The binder covered a mostly helical surface of a bacterial DUF4145 domain-containing protein, running from an aromatic patch, past acidic side chains and a hydrophobic ridge, to a stretch of small residues and lysines at the C-terminus.

Target sequence: MALHDTLQLQRCPHCSIDKPHLMAVSAQFGTIDDTKTNRRDWRVYVCQRCGGPVLAGGMPGYGICEIYPNSQTVNDILPLRVREYLKQAIDSTFAPSGATILCASAVDAMLKEKGYKEGSLYKRIETAVKDSIITPDMAKWAHQVRIGANDERHSDEDAALPTIDDAKQAIEFTKTLAELLFVLPSKVSKGLDASSVAKA

Starting minibinder, 83 residues: NNDIMLKFYEFRLRIYQSFRSQVRQAIRSTEARLRRLKRDGGDPGAIAKVAQVLQFLREIESELDQKIRSTGEFIARERRRNQ

Folding the sequences together gives this model.
Amino acid sequence: MALHDTLQLQRCPHCSIDKPHLMAVSAQFGTIDDTKTNRRDWRVYVCQRCGGPVLAGGMPGYGICEIYPNSQTVNDILPLRVREYLKQAIDSTFAPSGATILCASAVDAMLKEKGYKEGSLYKRIETAVKDSIITPDMAKWAHQVRIGANDERHSDEDAALPTIDDAKQAIEFTKTLAELLFVLPSKVSKGLDASSVAKA
Amino acid sequence: NNDIMLKFYEFRLRIYQSFRSQVRQAIRSTEARLRRLKRDGGDPGAIAKVAQVLQFLREIESELDQKIRSTGEFIARERRRNQ
Repeated sequence: MALHDTLQLQRCPHCSIDKPHLMAVSAQFGTIDDTKTNRRDWRVYVCQRCGGPVLAGGMPGYGICEIYPNSQTVNDILPLRVREYLKQAIDSTFAPSGATILCASAVDAMLKEKGYKEGSLYKRIETAVKDSIITPDMAKWAHQVRIGANDERHSDEDAALPTIDDAKQAIEFTKTLAELLFVLPSKVSKGLDASSVAKA
Repeated sequence: NNDIMLKFYEFRLRIYQSFRSQVRQAIRSTEARLRRLKRDGGDPGAIAKVAQVLQFLREIESELDQKIRSTGEFIARERRRNQ
């Protein structure tokens, strides 16, 4: 992996400027965990507009997969309610129970936007699979988010409290569902349609 | 062994690759169209429009390339965790 002299982000996690100019201020440095098996390479960058430092990291050979502070954004293509719930979930990882519930609200909003407004969330997910709106694998992810949220809303005494990693997992499932249902189909369809018109 | 996340990332990778294949096919078609317009002395406005479409498609391909690389890194991490 090359931690280049500049870092490409959609938004600065400090000042929110679009496509910030982030210049490296450190050399690349490596770390290893206590098992001696999990190596990561790191580099520190500074936003040239606001001066905010950004730490980027990743496994050798696999590119950047960790950014601190969290720079995750929510795509403007997403329906408004989906965007709102997902953004709140991303910003609430420090409160894993709340983040899990917000992820379920986002999944619910996605299905409502696709026209699935009848019955329980469980039934609506299953109907969406039957209609081929989502795949069986996507439904597994949606159900895991749904089950986690039900445990938290009902204060299930037998369920373990969610961890930060559980919340991050729920967010990852929810972001991917949103991306596959709304963002990628919209962008790719727009590009393919533009290509077809140009051929005419 | 918790393979839920591994299966999640493997499926996501396949979907991203499928979209990238579609975009690459459209890129090749659009490139051929642009070459033909330039060769045949086509209208400069049409050339500019086709070039703009090509740039848009290349931006989508670049985003998909990044997503594919990132998903591959998560797959490698999950395989180590499942050992």

The binder's first helix reached from target W141 and F173, past E172, E179 and the ridge of L180, L184 and V188, to K199. Its second helix ran back alongside target S195, G191 and K187. All structures and binding outcomes here were computed, not measured. Each variant was made by mutating the running best binder, initially the starting design, and was compared with it.

## Variant 1: F8L

Predicted affinity after F8L stood below that of the running best. In the first helix, F8 had nestled against target W141, E172, F173 and T176. Leucine reached the same residues, while a few contacts shifted elsewhere. The larger, flat ring probably fitted this aromatic patch better, and F8 stayed.

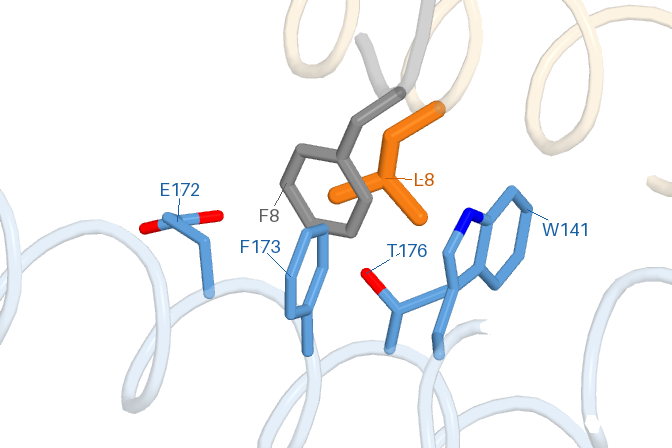
F8L, with the old side chain in gray, the new one in orange, and target W141, E172, F173 and T176 in blue. Here and below, any dashes link polar atoms that lie close in one sampled model; the discussion ignores those that don't recur across predictions.

## Variant 2: K67H

K67H was predicted to make a much looser binder than the running best. K67, in the second helix, had formed a salt bridge with target E179, which histidine only grazed. Binder Y16 also lost its hydrogen bond to that glutamate. Shorter and mostly uncharged, histidine was presumably a poor partner for the carboxylate, and it was dropped.

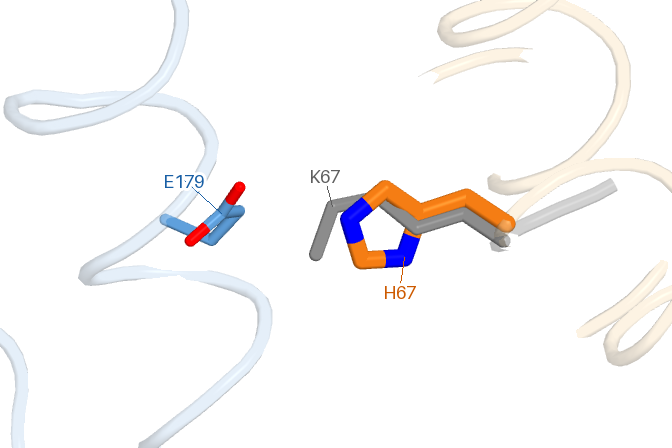
K67H beside target E179.

## Variant 3: I60R

In the model, I60R appeared to leave the binder far worse at binding the target. I60, in the second helix, had rested against target K187. The variant could not be placed reliably, so its contacts were unknown, although a positive charge beside a lysine is a plausible liability. I60 remained.

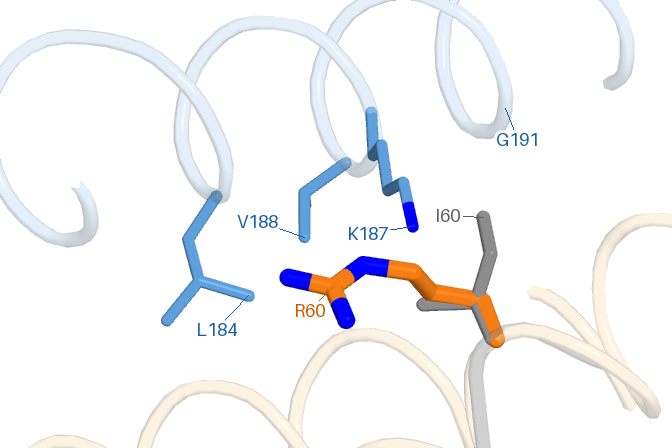
I60R laid onto the earlier design's pose, with target L184, K187, V188 and G191.

## Variant 4: Y16L

Computed affinity after Y16L fell far below that of the running best. From the first helix, Y16 had hydrogen-bonded to target E179 and leaned against L184. Leucine has no hydroxyl and scarcely reached L184. Binder R12 gained a salt bridge to target E179 but lost its hydrogen bond to T176. Tyrosine's combination of reach and a polar tip seemed important, and it was retained.

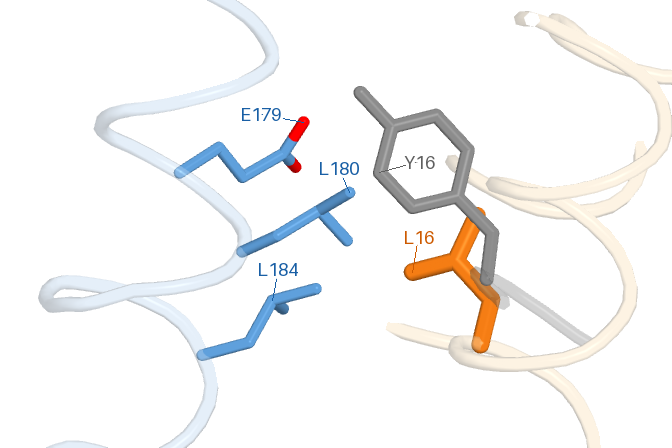
Y16L near target E179, L180 and L184.

## Variant 5: R33H

R33H made the binder tighter than the running best, according to the prediction. Late in the first helix, R33 had hydrogen-bonded to the backbone of target A198. Histidine kept that bond and also settled against target K199. The added contact may have helped, as may removing a positive charge near the lysine. R33H was carried forward.

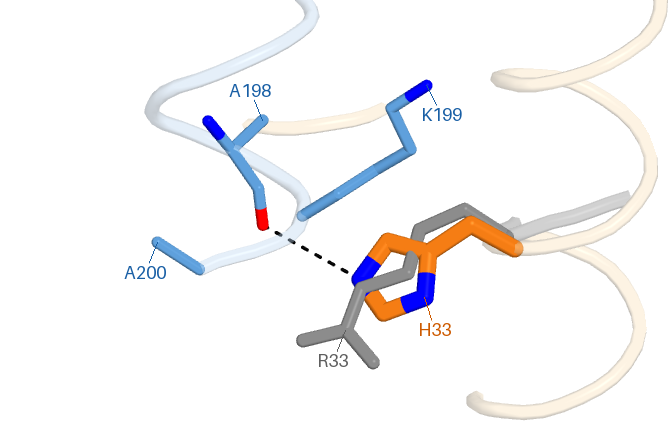
R33H alongside target A198, K199 and A200.

## Variant 6: I4R

As modelled, I4R left the binder much worse at binding. Near the start of the first helix, I4 had only brushed target F173. Arginine made hydrogen bonds to target Q144 and Q169, while binder F11 lost touch with target T135. The new bonds perhaps failed to repay the cost of drawing a charged group out of water. The mutation was discarded.

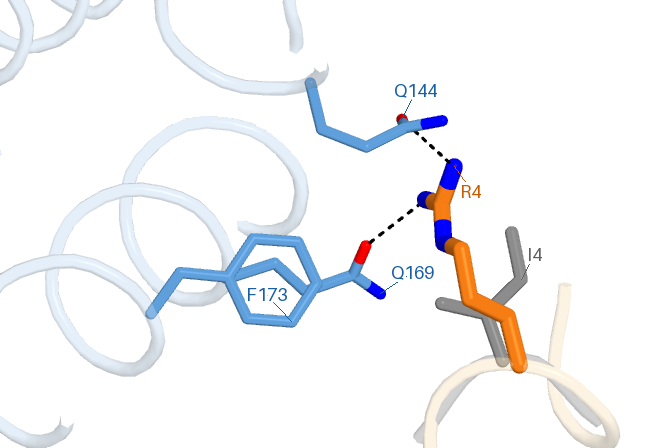
I4R with target Q144, Q169 and F173, the old binder laid onto the new pose.

## Variant 7: V53H

Predicted affinity after V53H stood far below the running best's. V53, in the second helix, had sat against target A194 and S195. Histidine kept those contacts and added hydrogen bonds to the target backbone at G191 and S195, but binder S29 lost its bond to target K199. The ring may have been too bulky for such a close approach, and valine stayed.

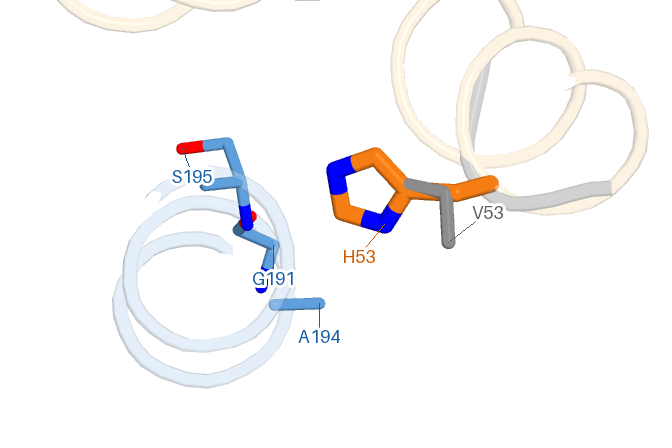
V53H with target G191, A194 and S195, the old binder laid onto the new pose.

## Variant 8: F8L, Y9L and F11Q

Together, F8L, Y9L and F11Q were predicted to loosen binding greatly, and none was kept. In the first helix, F8 and F11 had both contacted target W141, with F11 also meeting target T135 and D137, while binder Y9 skimmed target E172. No dependable pose emerged. Stripping rings from the aromatic patch could explain this, but only F8L had been tried alone, in an earlier design.

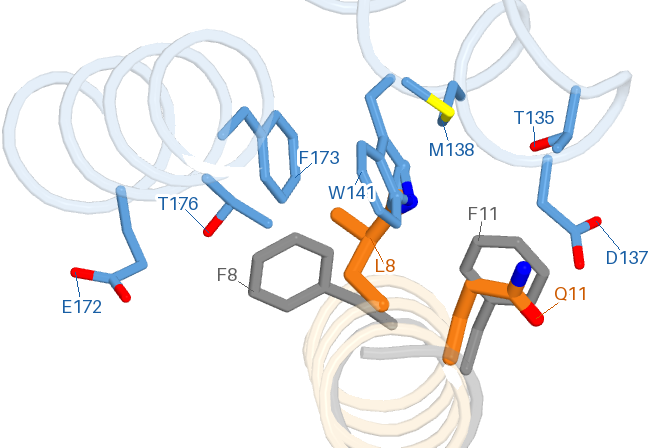
F8L and F11Q among target residues including T135, D137, W141 and F173.

## Variant 9: M5I, R12M and F19Q

In the model, M5I, R12M and F19Q left the binder far worse at binding, and all were dropped. Along the first helix, M5 had touched target Q169 and F173, R12 had bonded to target E172 and T176, and F19 had covered target L184, P185 and V188. The new pose was uncertain. Removing a salt-bridging charge and a hydrophobic ring probably hurt, though the effects could not be separated.

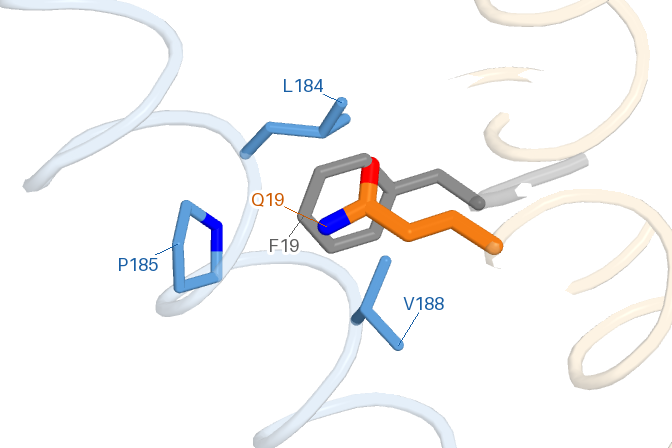
F19Q facing target L184, P185 and V188.

## Variant 10: I15L

Computed affinity after I15L lay far below that of the running best. Both side chains contacted target L180 from the first helix, so the contacts did not explain the loss. Isoleucine and leucine differ only in branching, which suggests that exact shape mattered here. I15 was kept.

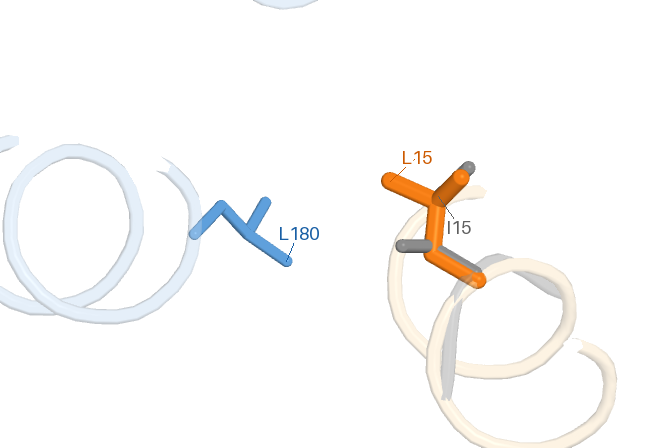
I15L with target L180, the old binder laid onto the new pose.

## Variant 11: M5K

M5K gave a much looser predicted binder than the running best. Methionine had lain against target Q169 and F173 from the first helix, whereas lysine lost F173 and hardly met Q169. A positive charge was probably unwelcome at the edge of the aromatic patch, and M5 remained.

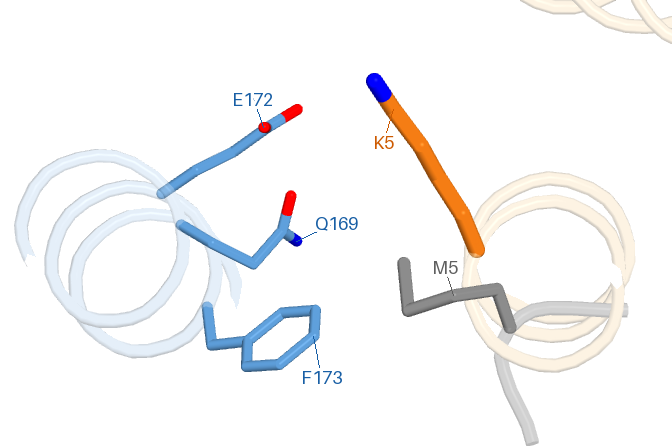
M5K near target Q169, E172 and F173.

## Variant 12: L64K

As modelled, L64K left the binder far less able to bind. L64 had given the second helix a hydrophobic contact with target L184. The lysine variant had no trustworthy pose, but burying a charge against that ridge would likely be costly. Leucine stayed.

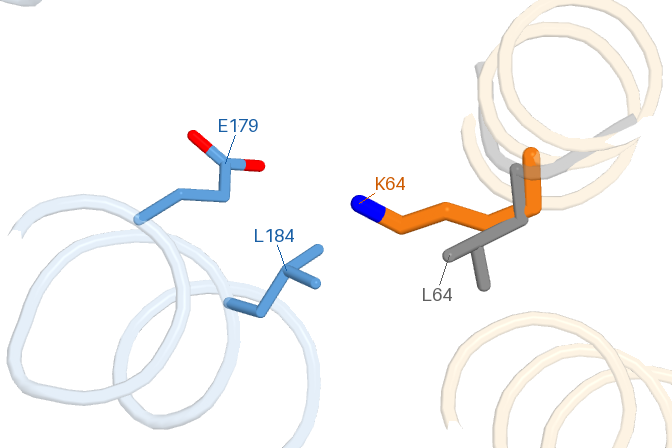
L64K laid onto the earlier design's pose, with target E179 and L184.

## Variant 13: F19I

Predicted affinity after F19I dropped far below the running best's. Midway along the first helix, F19 had spanned target L184, P185 and V188. Isoleucine reached only V188, and binder L64 also lost contact with target L184. Hydrophobicity alone was apparently insufficient without the breadth of a ring, and the mutation was set aside.

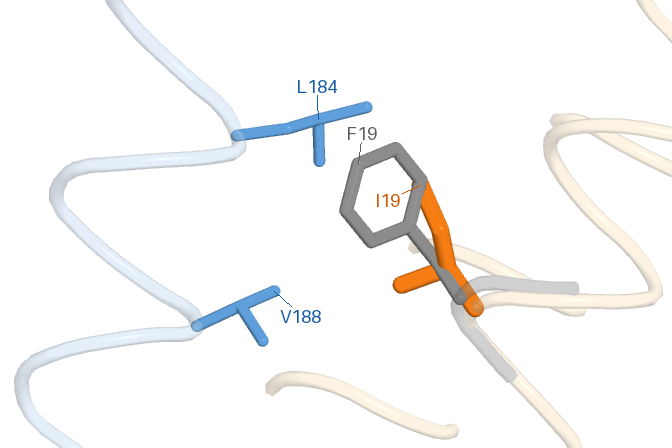
F19I with target L184 and V188, the old binder laid onto the new pose.

## Variant 14: F19Y

F19Y was predicted to make a tighter binder than the running best. Tyrosine kept a ring against target L184 and V188, though it missed P185 in this structure, and binder I4 gained contact with target Q144. The hydroxyl showed no hydrogen bond to the target, so the contacts offered no clear reason for the gain. F19Y joined R33H in the running best.

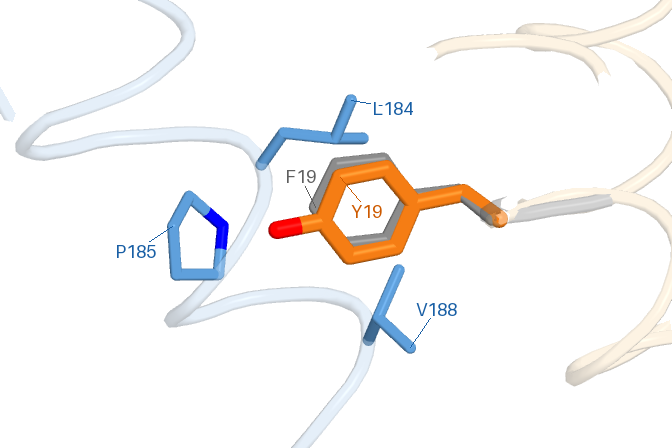
F19Y with target L184, P185 and V188, the old binder laid onto the new pose.

## Variant 15: I4L, F11H and A46K

In the model, I4L, F11H and A46K left the binder better at binding, and all were carried forward. In the first helix, L4 kept contact with target Q144 and exchanged W141 for F173. Binder H11 stayed against target D137 and W141, lost L180 and added a hydrogen bond to D137. In the second helix, K46 lightly brushed target A198 and A200, where alanine had made no steady contact. A ring able to bond to aspartate was a plausible benefit, but no mutation could be credited individually.

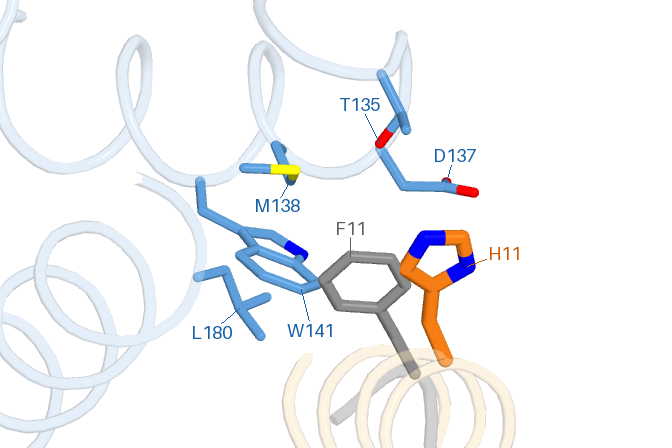
F11H among target T135, D137, M138, W141 and L180.

## Variant 16: T30H

Computed affinity after T30H stood below that of the running best. Histidine preserved threonine's hydrogen bond from the first helix to target S195 and also pressed against that serine. However, binder S29 and H33 both lost their hold on target K199. The larger side chain may have disturbed its neighbours, and T30 was retained.

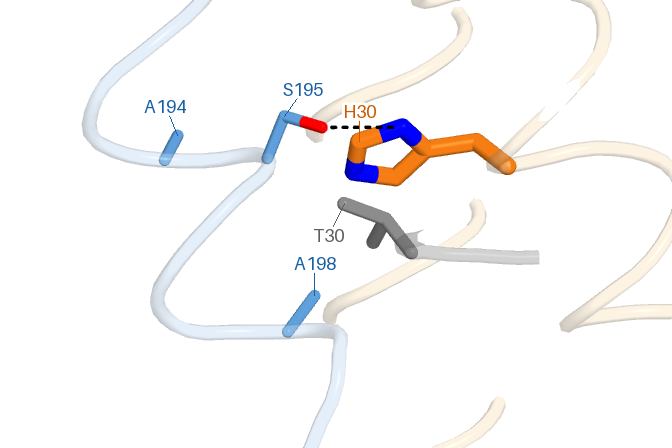
T30H beside target A194, S195 and A198.

## Variant 17: M5H

M5H made the binder neither tighter nor looser in the prediction, and it was not adopted. Histidine gave up methionine's contact with target F173 and only grazed Q169. Elsewhere in the first helix, Y9 gained a hydrogen bond to target E172 and H11 met target T135. Lysine had lost similar contacts and fared much worse, so histidine's lack of charge or these compensations may have mattered.

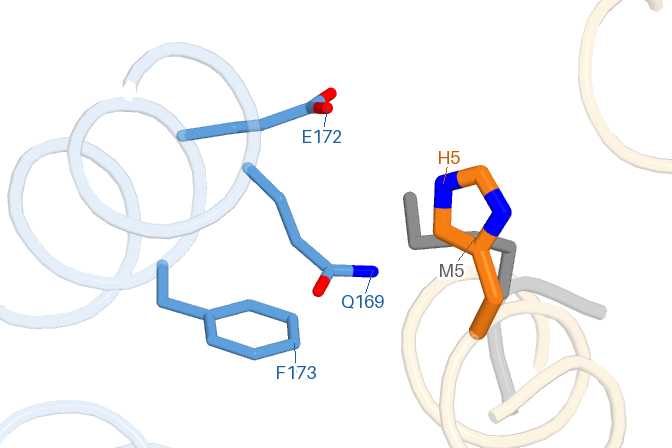
M5H near target Q169, E172 and F173.

## Variant 18: R12V, Y19H and F56A

As modelled, R12V, Y19H and F56A left the binder far worse at binding, and none was kept. Binder V12 touched target T176 and L180 but lacked arginine's salt bridge to E172 and hydrogen bond to T176. Binder H19 retained target L184 and V188 but not P185. In the second helix, A56 lost phenylalanine's contacts with target K190 and G191. Contacts near the binder's N-terminus also shifted. The lost salt bridge and packing were likely contributors, in unknown proportions.

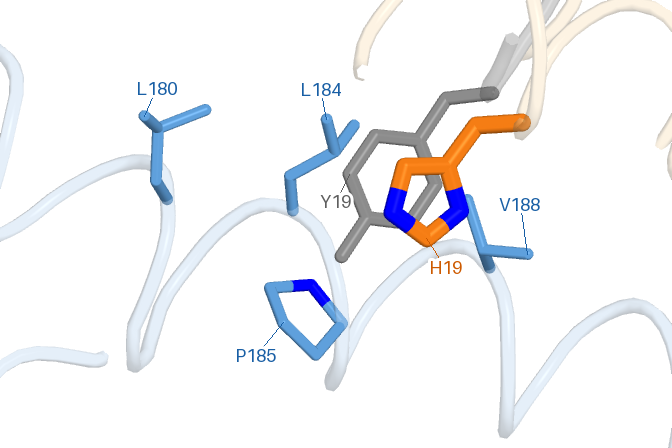
Y19H facing target L180, L184, P185 and V188.

## The final design and what the target wants

The best design was variant 15, carrying I4L, F11H, F19Y, R33H and A46K. It was predicted to bind far better than the start, with a confidently modelled interface.

Final sequence: NNDLMLKFYEHRLRIYQSYRSQVRQAIRSTEAHLRRLKRDGGDPGKIAKVAQVLQFLREIESELDQKIRSTGEFIARERRRNQ

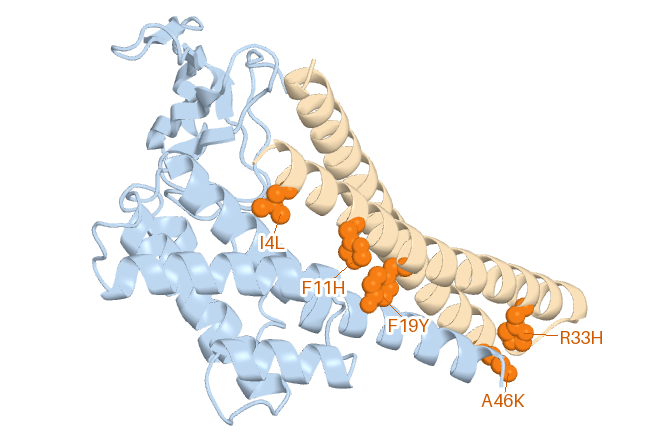
The final complex, with the target in pale blue, the binder in pale orange and side chains that differ from the start as orange spheres.

The predictions favored a closely fitted hydrophobic core: binder F8 against target W141 and F173, isoleucine at binder position 15 against target L180, and a large ring at binder position 19, preferably tyrosine, across target L184 and V188. The second helix supported this with nonpolar V53, I60 and L64, and possibly F56. Around the core, the favored design paired binder R12 with target E172, binder Y16 and K67 with target E179, and binder E63, which was never varied, with target K187. Near the target's C-terminus, a small threonine at binder position 30 and histidine at 33 were preferred. Binder L4, H11 and K46 were favored only as a set.

The predictions argued against positive charges at binder positions 4, 5, 60 and 64, aliphatic replacements for the rings at 8, 16 and 19, and bulky histidine at 30 or 53. They favored preserving shape and existing charge pairs, since extra hydrogen bonds alone did not ensure better predicted binding.